The target is a YafQ family toxin of a type II toxin-antitoxin system, from an unclassified Bifidobacterium.

Target sequence: MYELSFSKEFLRDAKKLKKKHYDMGKLYEVFHVLERGDAETLRRKYRDHQLKGDLKAYRELHVEADWLLIYRVEENILLITLMRTGSHDQLLR

Starting nanobody, numbered sequentially along the chain: QVQLQESGGGLVQPGGSLRLSCAASGSDVNKYTVGWYRQPPGKQREWVATIYREGFITYADSVKGRFAISRDNAKNTVYLQMNDLKPEDTAVYYCNARLRREDSWGQGTQVTVSS

Structure prediction before any mutation:
């Protein structure tokens, strides 16, 4: 089981999505999949993948079509840090 | 390693309220991600609510709007306030604390919602 941690930026992102009435239950479902380390569900359902270049320390998945979650995995301590979440345009910065 | 003890369960009528307590000892509860789980009769244990170390709170859809998780660091205790209880909320309720490789469970408290 992985431990989840949340960046300050992620917490701000999540608050914005909640105010915009996103279905936050879908995000919480992803938390459980991440905590279990269910790589097959991440790949198949959430199109999880490693980012390229300077961002190769990070992974990206799709909660749904234009709802991204960016995170980092530290396997040696079983820690997943949620970095950002939101639409593609919001996360291009 | 943290030790957990649940309390506050009991028999309650539909529409009623209960507050469950998860008292921690051996370590500070605020270092842990703490979750409430329940096991209905004859069914598998299911997730109810989580409070993360950073204070982020999540709920299962079945209890959202009726249940509230909270943490009191001074009392080293996590609570689950359960309102508008329904027969389907009948279960043994467990708290769980996780930190890195630690995965600690309480022994559970019975909640029965019946007329």

All structures and binding effects described here were computed rather than measured.

## Trial 1: T33V+F56V+R98N

In the starting binder, the first reference, Thr33 in CDR1 grazed target Leu4. Phe56 in CDR2 lay against target Phe6, Leu11, Ala14, Tyr28 and Phe31, and Arg98 in CDR3 formed a salt bridge with target Glu35. Computed binding stayed about level, and the swaps were dropped.

Val56 only brushed target Leu11 and Phe31, but Asn98 met target Glu3, binder Arg100 gained a salt bridge to it, and binder Arg101 reached target Ile77. These CDR3 gains may have offset the lost aromatic packing.

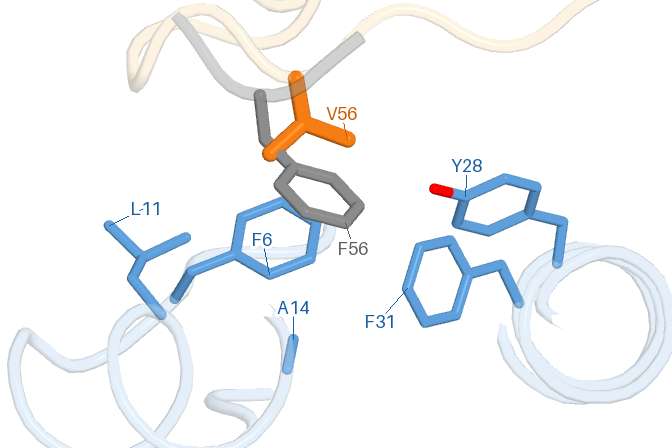
F56V near target Phe6, Leu11 and Phe31, with the old side chain gray, the new one orange and target residues blue. Throughout, dashed lines are the polar contacts of just the one model drawn; the text follows the consensus of the predictions, so the two can differ.

## Trial 2: R53Q+E54R+R100G

Binder Arg53 held target Glu3 by a salt bridge, and Arg100 did so by a backbone hydrogen bond. Binder Glu54 hydrogen-bonded to target Ser5 and the Phe6 backbone. Predicted affinity fell sharply, with no reliable placement of the binder. Disrupting several polar links at once could explain this.

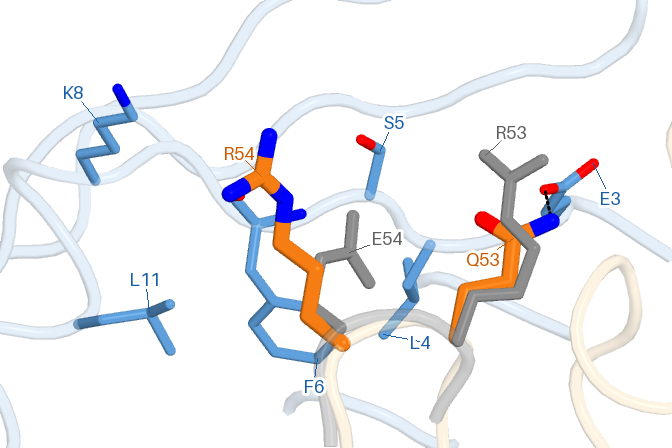
R53Q+E54R beside target Glu3, Ser5 and Phe6.

## Trial 3: F56W+L99V+R100W

Binder Phe56 occupied the hydrophobic patch around target Phe6 and Phe31, while Leu99 skimmed target Glu3 and the Arg100 backbone bonded to it. The calculation strongly disfavored the variant. It gave no dependable structure, so crowding by the tryptophans is only a guess.

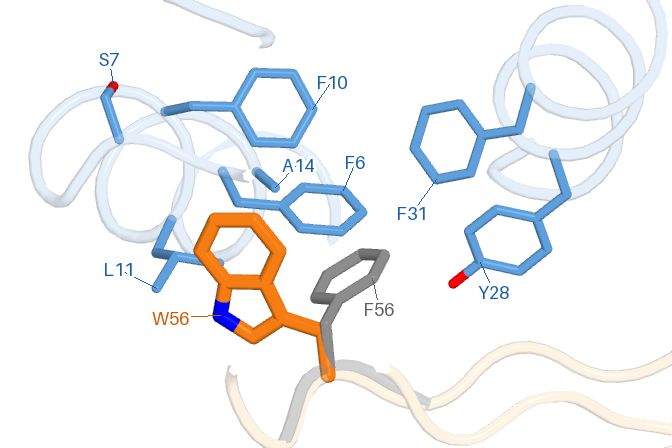
F56W among target Phe6, Leu11 and Phe31, laid onto the reference pose.

## Trial 4: I57P+R100N

Binder Ile57 made glancing contact with target Tyr28, and Arg100 had its backbone bond to target Glu3. The pair came out ahead in the prediction and became the reference.

Pro57 sat more fully against target Tyr28, whose backbone now hydrogen-bonded to binder Thr58, and framework Lys64 met target Glu29. Asn100 only grazed target Glu3, and binder Glu54 lost its hydrogen bonds. Proline restricts the backbone and may have settled CDR2 toward the target helix, though neither swap was tested alone.

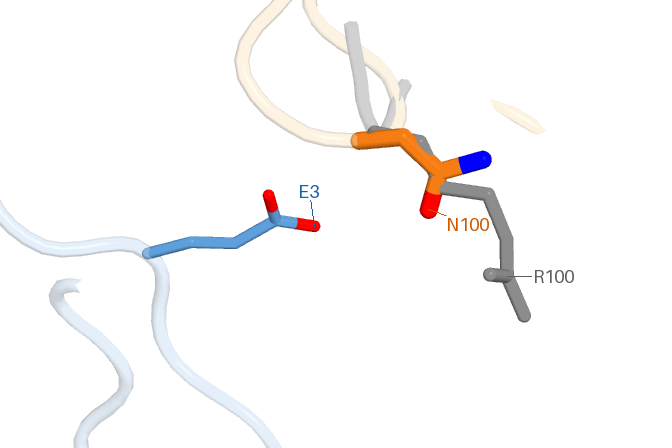
R100N beside target Glu3, with the old binder laid onto the new pose.

## Trial 5: F56A+R101Y

Binder Phe56 covered the hydrophobic patch, while Arg101 leaned on target Leu78 and bonded through its backbone to target Glu3. Computed binding went far down, and the complex was uncertain. Alanine probably left the patch uncovered, but valine had been tolerated in trial 1, so R101Y may share the blame.

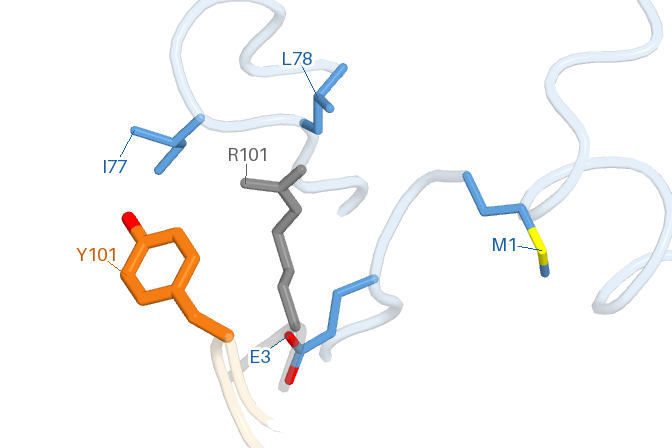
R101Y near target Glu3, Ile77 and Leu78, laid onto the reference pose.

## Trial 6: Y52D+P57M

Binder Tyr52 contacted target Leu4, Phe6 and Phe31 and hydrogen-bonded to Glu35, while Pro57 rested on target Tyr28. The variant came out far behind in the prediction, without a trustworthy pose. Aspartate would remove the ring and put a negative charge near target Glu35, both plausible costs.

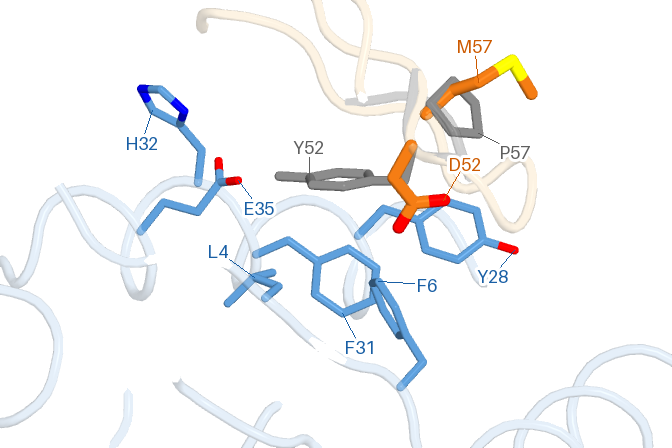
Y52D+P57M near target Tyr28, Phe31 and Glu35, laid onto the reference pose.

## Trial 7: P57L+N100K

Binder Pro57 lay against target Tyr28, and Asn100 lightly touched target Glu3. Predicted affinity fell.

Lys100 made a backbone bond to target Glu3, and binder Arg98 bridged to target Glu35. However, Leu57 only skimmed target Tyr28, binder Thr58 lost its hydrogen bond, and binder Lys64 parted from target Glu29. Those losses apparently outweighed the gains.

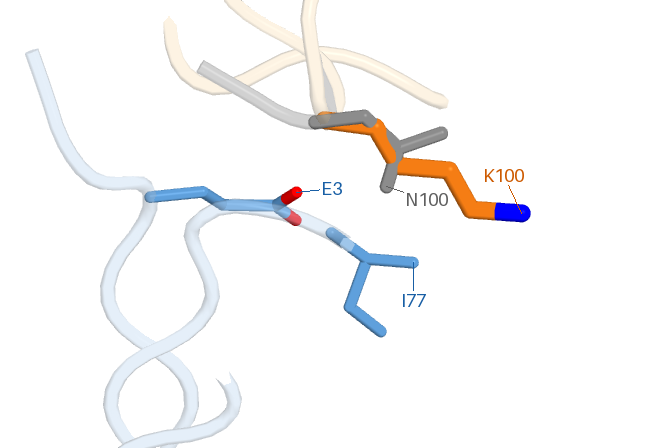
N100K near target Glu3 and Ile77, with the old binder laid onto the new pose.

## Trial 8: P57E+T58E

Binder Pro57 and Thr58 both contacted target Tyr28, and the threonine also bonded to its backbone. The swaps were heavily disfavored by the calculation, which found no convincing pose. Glutamates probably suited neither the aromatic surface nor nearby target Glu29.

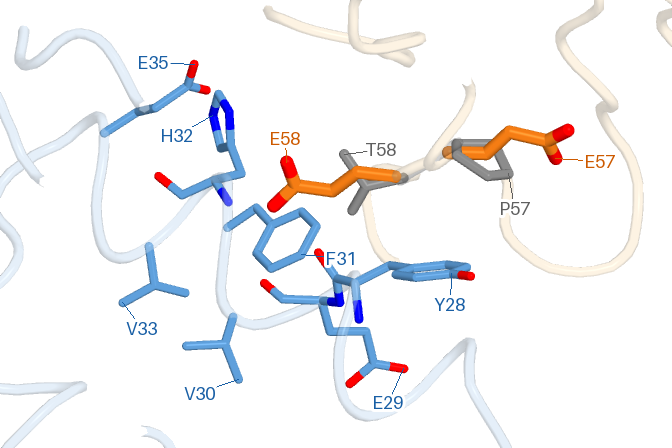
P57E+T58E near target Tyr28, Glu29 and Phe31, laid onto the reference pose.

## Trial 9: T33V+Y52W+R101G

Binder Thr33 had no steady contact, Tyr52 spanned target Leu4, Phe6, Phe31 and Glu35, and Arg101 engaged target Glu3 and Leu78. Computed binding dropped steeply. The binder could not be placed reliably, so no contacts explain the drop.

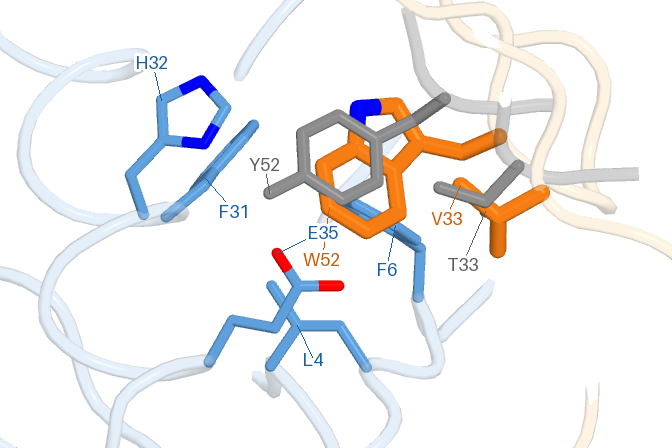
T33V+Y52W near target Leu4, Phe31 and Glu35.

## Trial 10: Y52W+T58A+R101G

The same swaps at binder Tyr52 and Arg101 now came with one at Thr58, which hydrogen-bonded to the backbone of target Tyr28. Predicted affinity rose, and all three were carried forward.

Trp52 kept the tyrosine's contacts, including the hydrogen bond to target Glu35, and added target His32. Ala58 stayed against target Tyr28, and Gly101 kept the backbone bond to target Glu3. Given trial 9, tryptophan's effect seems to depend on its neighbors: it may need room from Ala58, or be hindered by Val33.

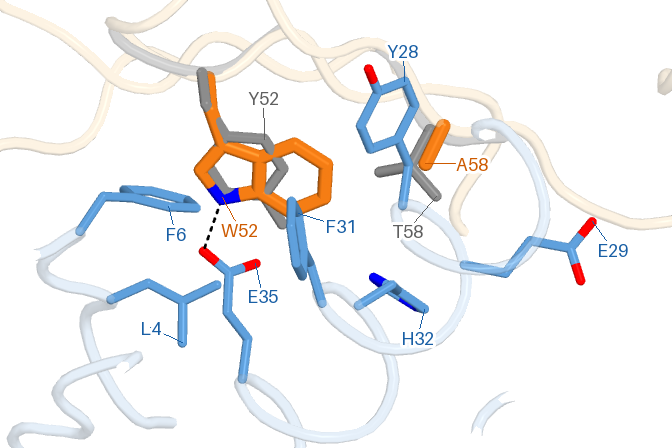
Y52W+T58A beside target Tyr28, His32 and Glu35.

## Trial 11: R98I+N100H

Binder Arg98 rested on target Met1, and the Asn100 backbone bonded to target Glu3. This pair finished behind in the prediction. His100 preserved that bond, but Ile98 found no steady partner and binder Gly101 lost its own bond to target Glu3, suggesting a looser CDR3.

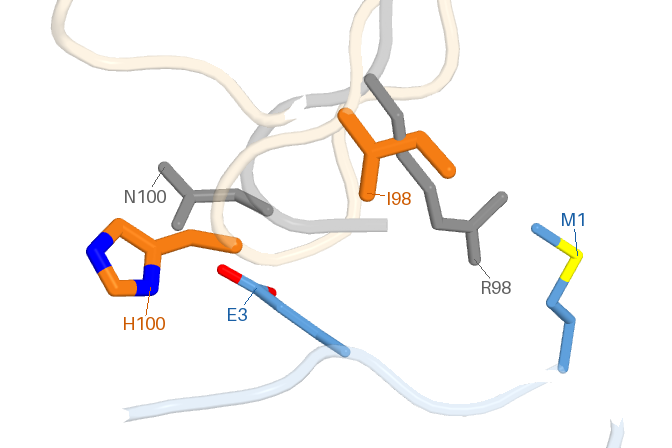
R98I+N100H near target Met1 and Glu3.

## Trial 12: T33N+F56M

Binder Thr33 grazed target Glu35, while Phe56 contacted target Phe6, Leu11, Tyr28 and Phe31. Predicted affinity fell a long way.

Asn33 gained a hydrogen bond to the backbone of target Leu4, but Met56 missed target Leu11 and binder Trp52 lost target His32. The new bond apparently could not make up for poorer packing.

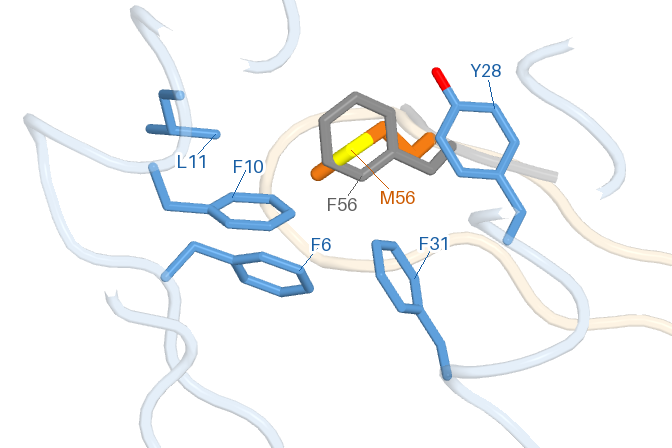
F56M among target Phe6, Leu11, Tyr28 and Phe31.

## Trial 13: E102R+D103T

Neither Glu102 nor Asp103, both in the binder's CDR3, touched the target steadily. The calculation favored the swaps, and they joined the reference.

The new residues made no steady contact either, but binder Arg98 regained its salt bridge with target Glu35. Removing nearby acids may have freed that arginine, or made the loop's charge a better match for an acidic site.

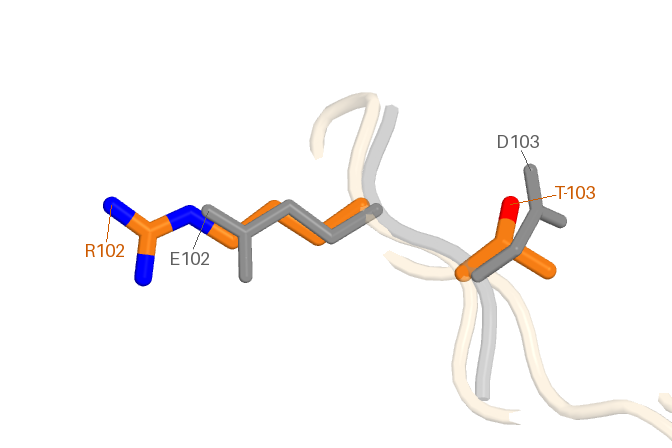
E102R+D103T, with no target residue close enough to draw.

## Trial 14: W52H+F56M+A58D

Binder Trp52 and Phe56 shared target Phe6 and Phe31, and Ala58 touched target Tyr28. Computed binding went down sharply, leaving no credible pose. Reducing aromatic surface while adding a charge beside it probably fitted this hydrophobic region poorly.

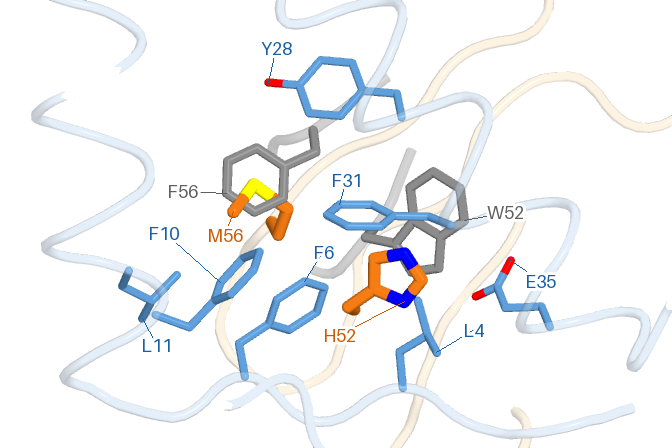
W52H+F56M near target Phe6, Phe31 and Glu35.

## Trial 15: P57F+R98H

Binder Pro57 sat on target Tyr28, while Arg98 touched target Met1 and paired with Glu35. The prediction put the variant far behind.

Phe57, despite its size, only brushed target Tyr28. His98 contacted target Met1 and Glu3 without the salt bridge. Since trial 1 tolerated losing that bridge, the missing proline may have mattered more.

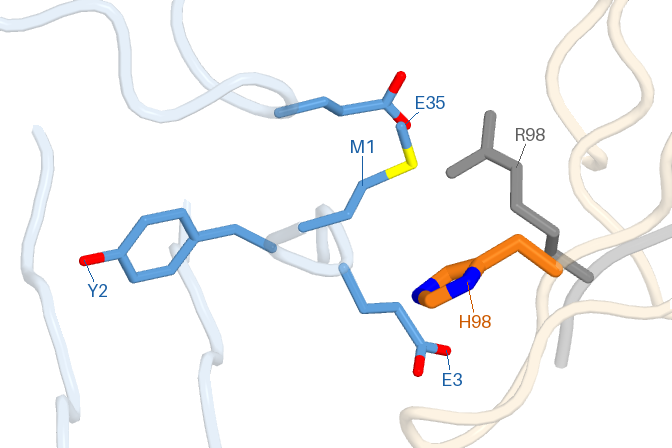
R98H near target Met1, Glu3 and Glu35.

## Trial 16: T50V+W52F+P57A

Binder Thr50 skimmed target Glu35, Trp52 hydrogen-bonded to it, and Pro57 met target Tyr28. Predicted affinity plunged, and the binding geometry was unresolved. Valine and phenylalanine side chains cannot donate hydrogen bonds, so target Glu35 may have been left in unfavorably nonpolar surroundings.

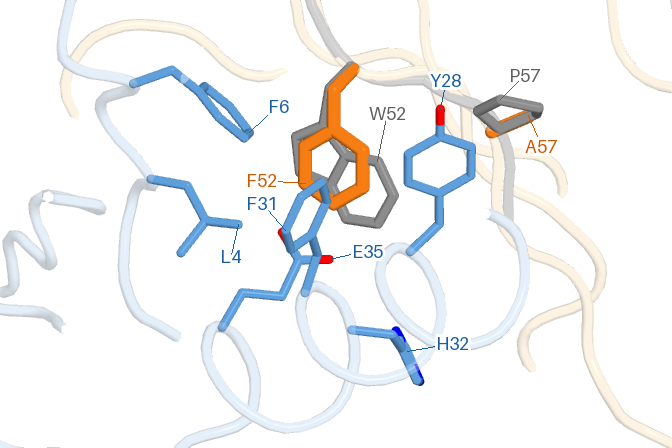
W52F+P57A near target Tyr28, His32 and Glu35, laid onto the reference pose.

## Trial 17: P57G+A58G+G101E

Binder Pro57 and Ala58 lay against target Tyr28, and Gly101 just reached target Glu3. The combination was strongly disfavored by the calculation.

Glu101 picked up target Leu78, but the new glycines scarcely met target Tyr28 and binder Trp52 lost target His32. Consecutive glycines probably made CDR2 too flexible.

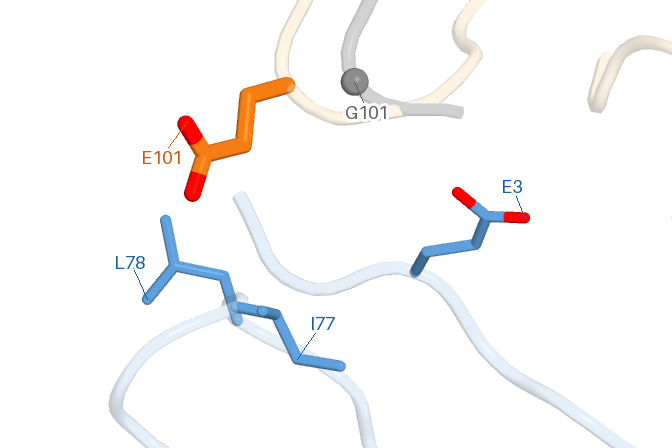
G101E near target Glu3, Ile77 and Leu78.

## Trial 18: F56W+P57K+N100R

Binder Phe56 filled the hydrophobic patch, Pro57 adjoined target Tyr28, and the Asn100 backbone bonded to target Glu3. Computed binding went far down.

Trp56 extended to target Phe10 and Ala14, and Arg100 kept the backbone bond, but Lys57 only grazed target Tyr28. Wider contact was not enough, perhaps because the loop had lost its proline.

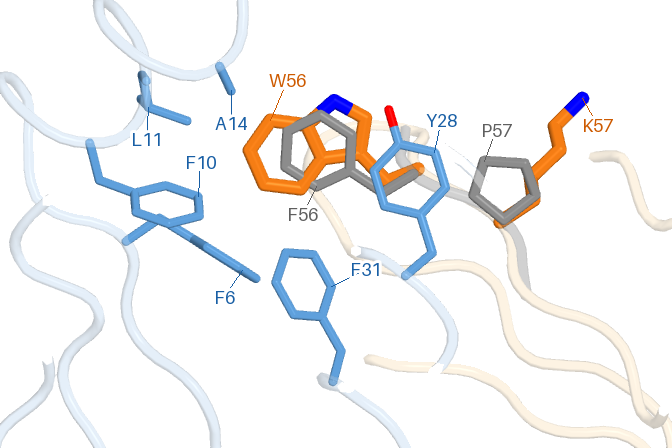
F56W+P57K near target Phe10, Ala14 and Tyr28.

## Trial 19: F56L+P57Y

Binder Phe56 reached across the patch to target Leu11, and Pro57 rested on target Tyr28. The pair came out far behind in the prediction.

Leu56 lost target Leu11, Tyr57 made little contact with target Tyr28, and binder Trp52 slipped off target His32. Together these changes suggest a poorer seating of CDR2.

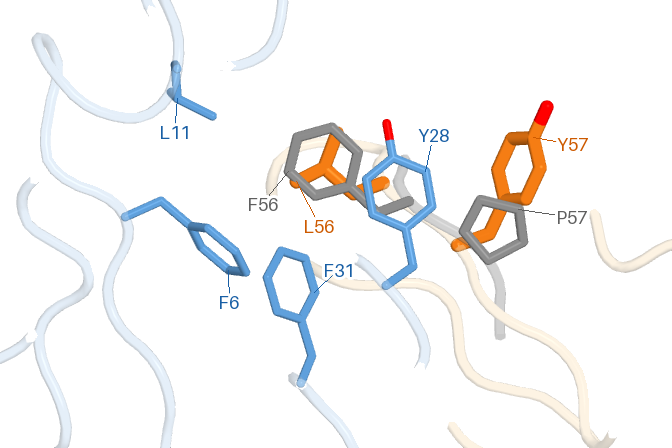
F56L+P57Y among target Phe6, Leu11, Tyr28 and Phe31.

## The resulting design and the target's preferences

The best design was the reference from trial 13, carrying Y52W+I57P+T58A+R100N+R101G+E102R+D103T. Its predicted binding was far better than the start's, and its interface was modelled with confidence.

Final sequence: QVQLQESGGGLVQPGGSLRLSCAASGSDVNKYTVGWYRQPPGKQREWVATIWREGFPAYADSVKGRFAISRDNAKNTVYLQMNDLKPEDTAVYYCNARLNGRTSWGQGTQVTVSS

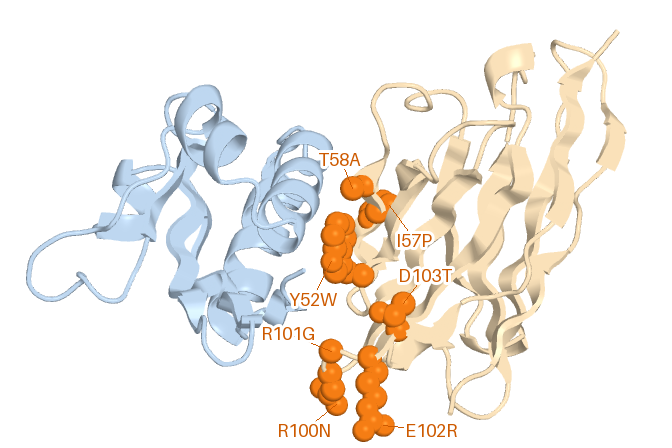
The final complex, with the target pale blue, the binder pale orange and side chains that differ from the start as orange spheres.

The predictions favor an interface carried by CDR2. Binder position 52 suits a large aromatic hydrogen-bond donor, with tryptophan covering target Leu4, Phe6, Phe31 and His32 while bonding to Glu35. Phenylalanine at 56 fits the adjoining hydrophobic patch, although valine was tolerated in one combination. Proline at 57 and a small, uncharged residue at 58 sit well against target Tyr28.

Around that core, the modelled framework supplies Trp47 against target His32 and Lys64 opposite target Glu29. In CDR3, the calculations favor Arg98 paired with target Glu35, a backbone hydrogen bond from position 100 to target Glu3, and no acids at 102 and 103.

They disfavored combinations that put acids at binder position 52, 57 or 58, or that replaced Pro57, even when contacts grew elsewhere. Because every trial combined swaps, these preferences for individual positions remain inferences.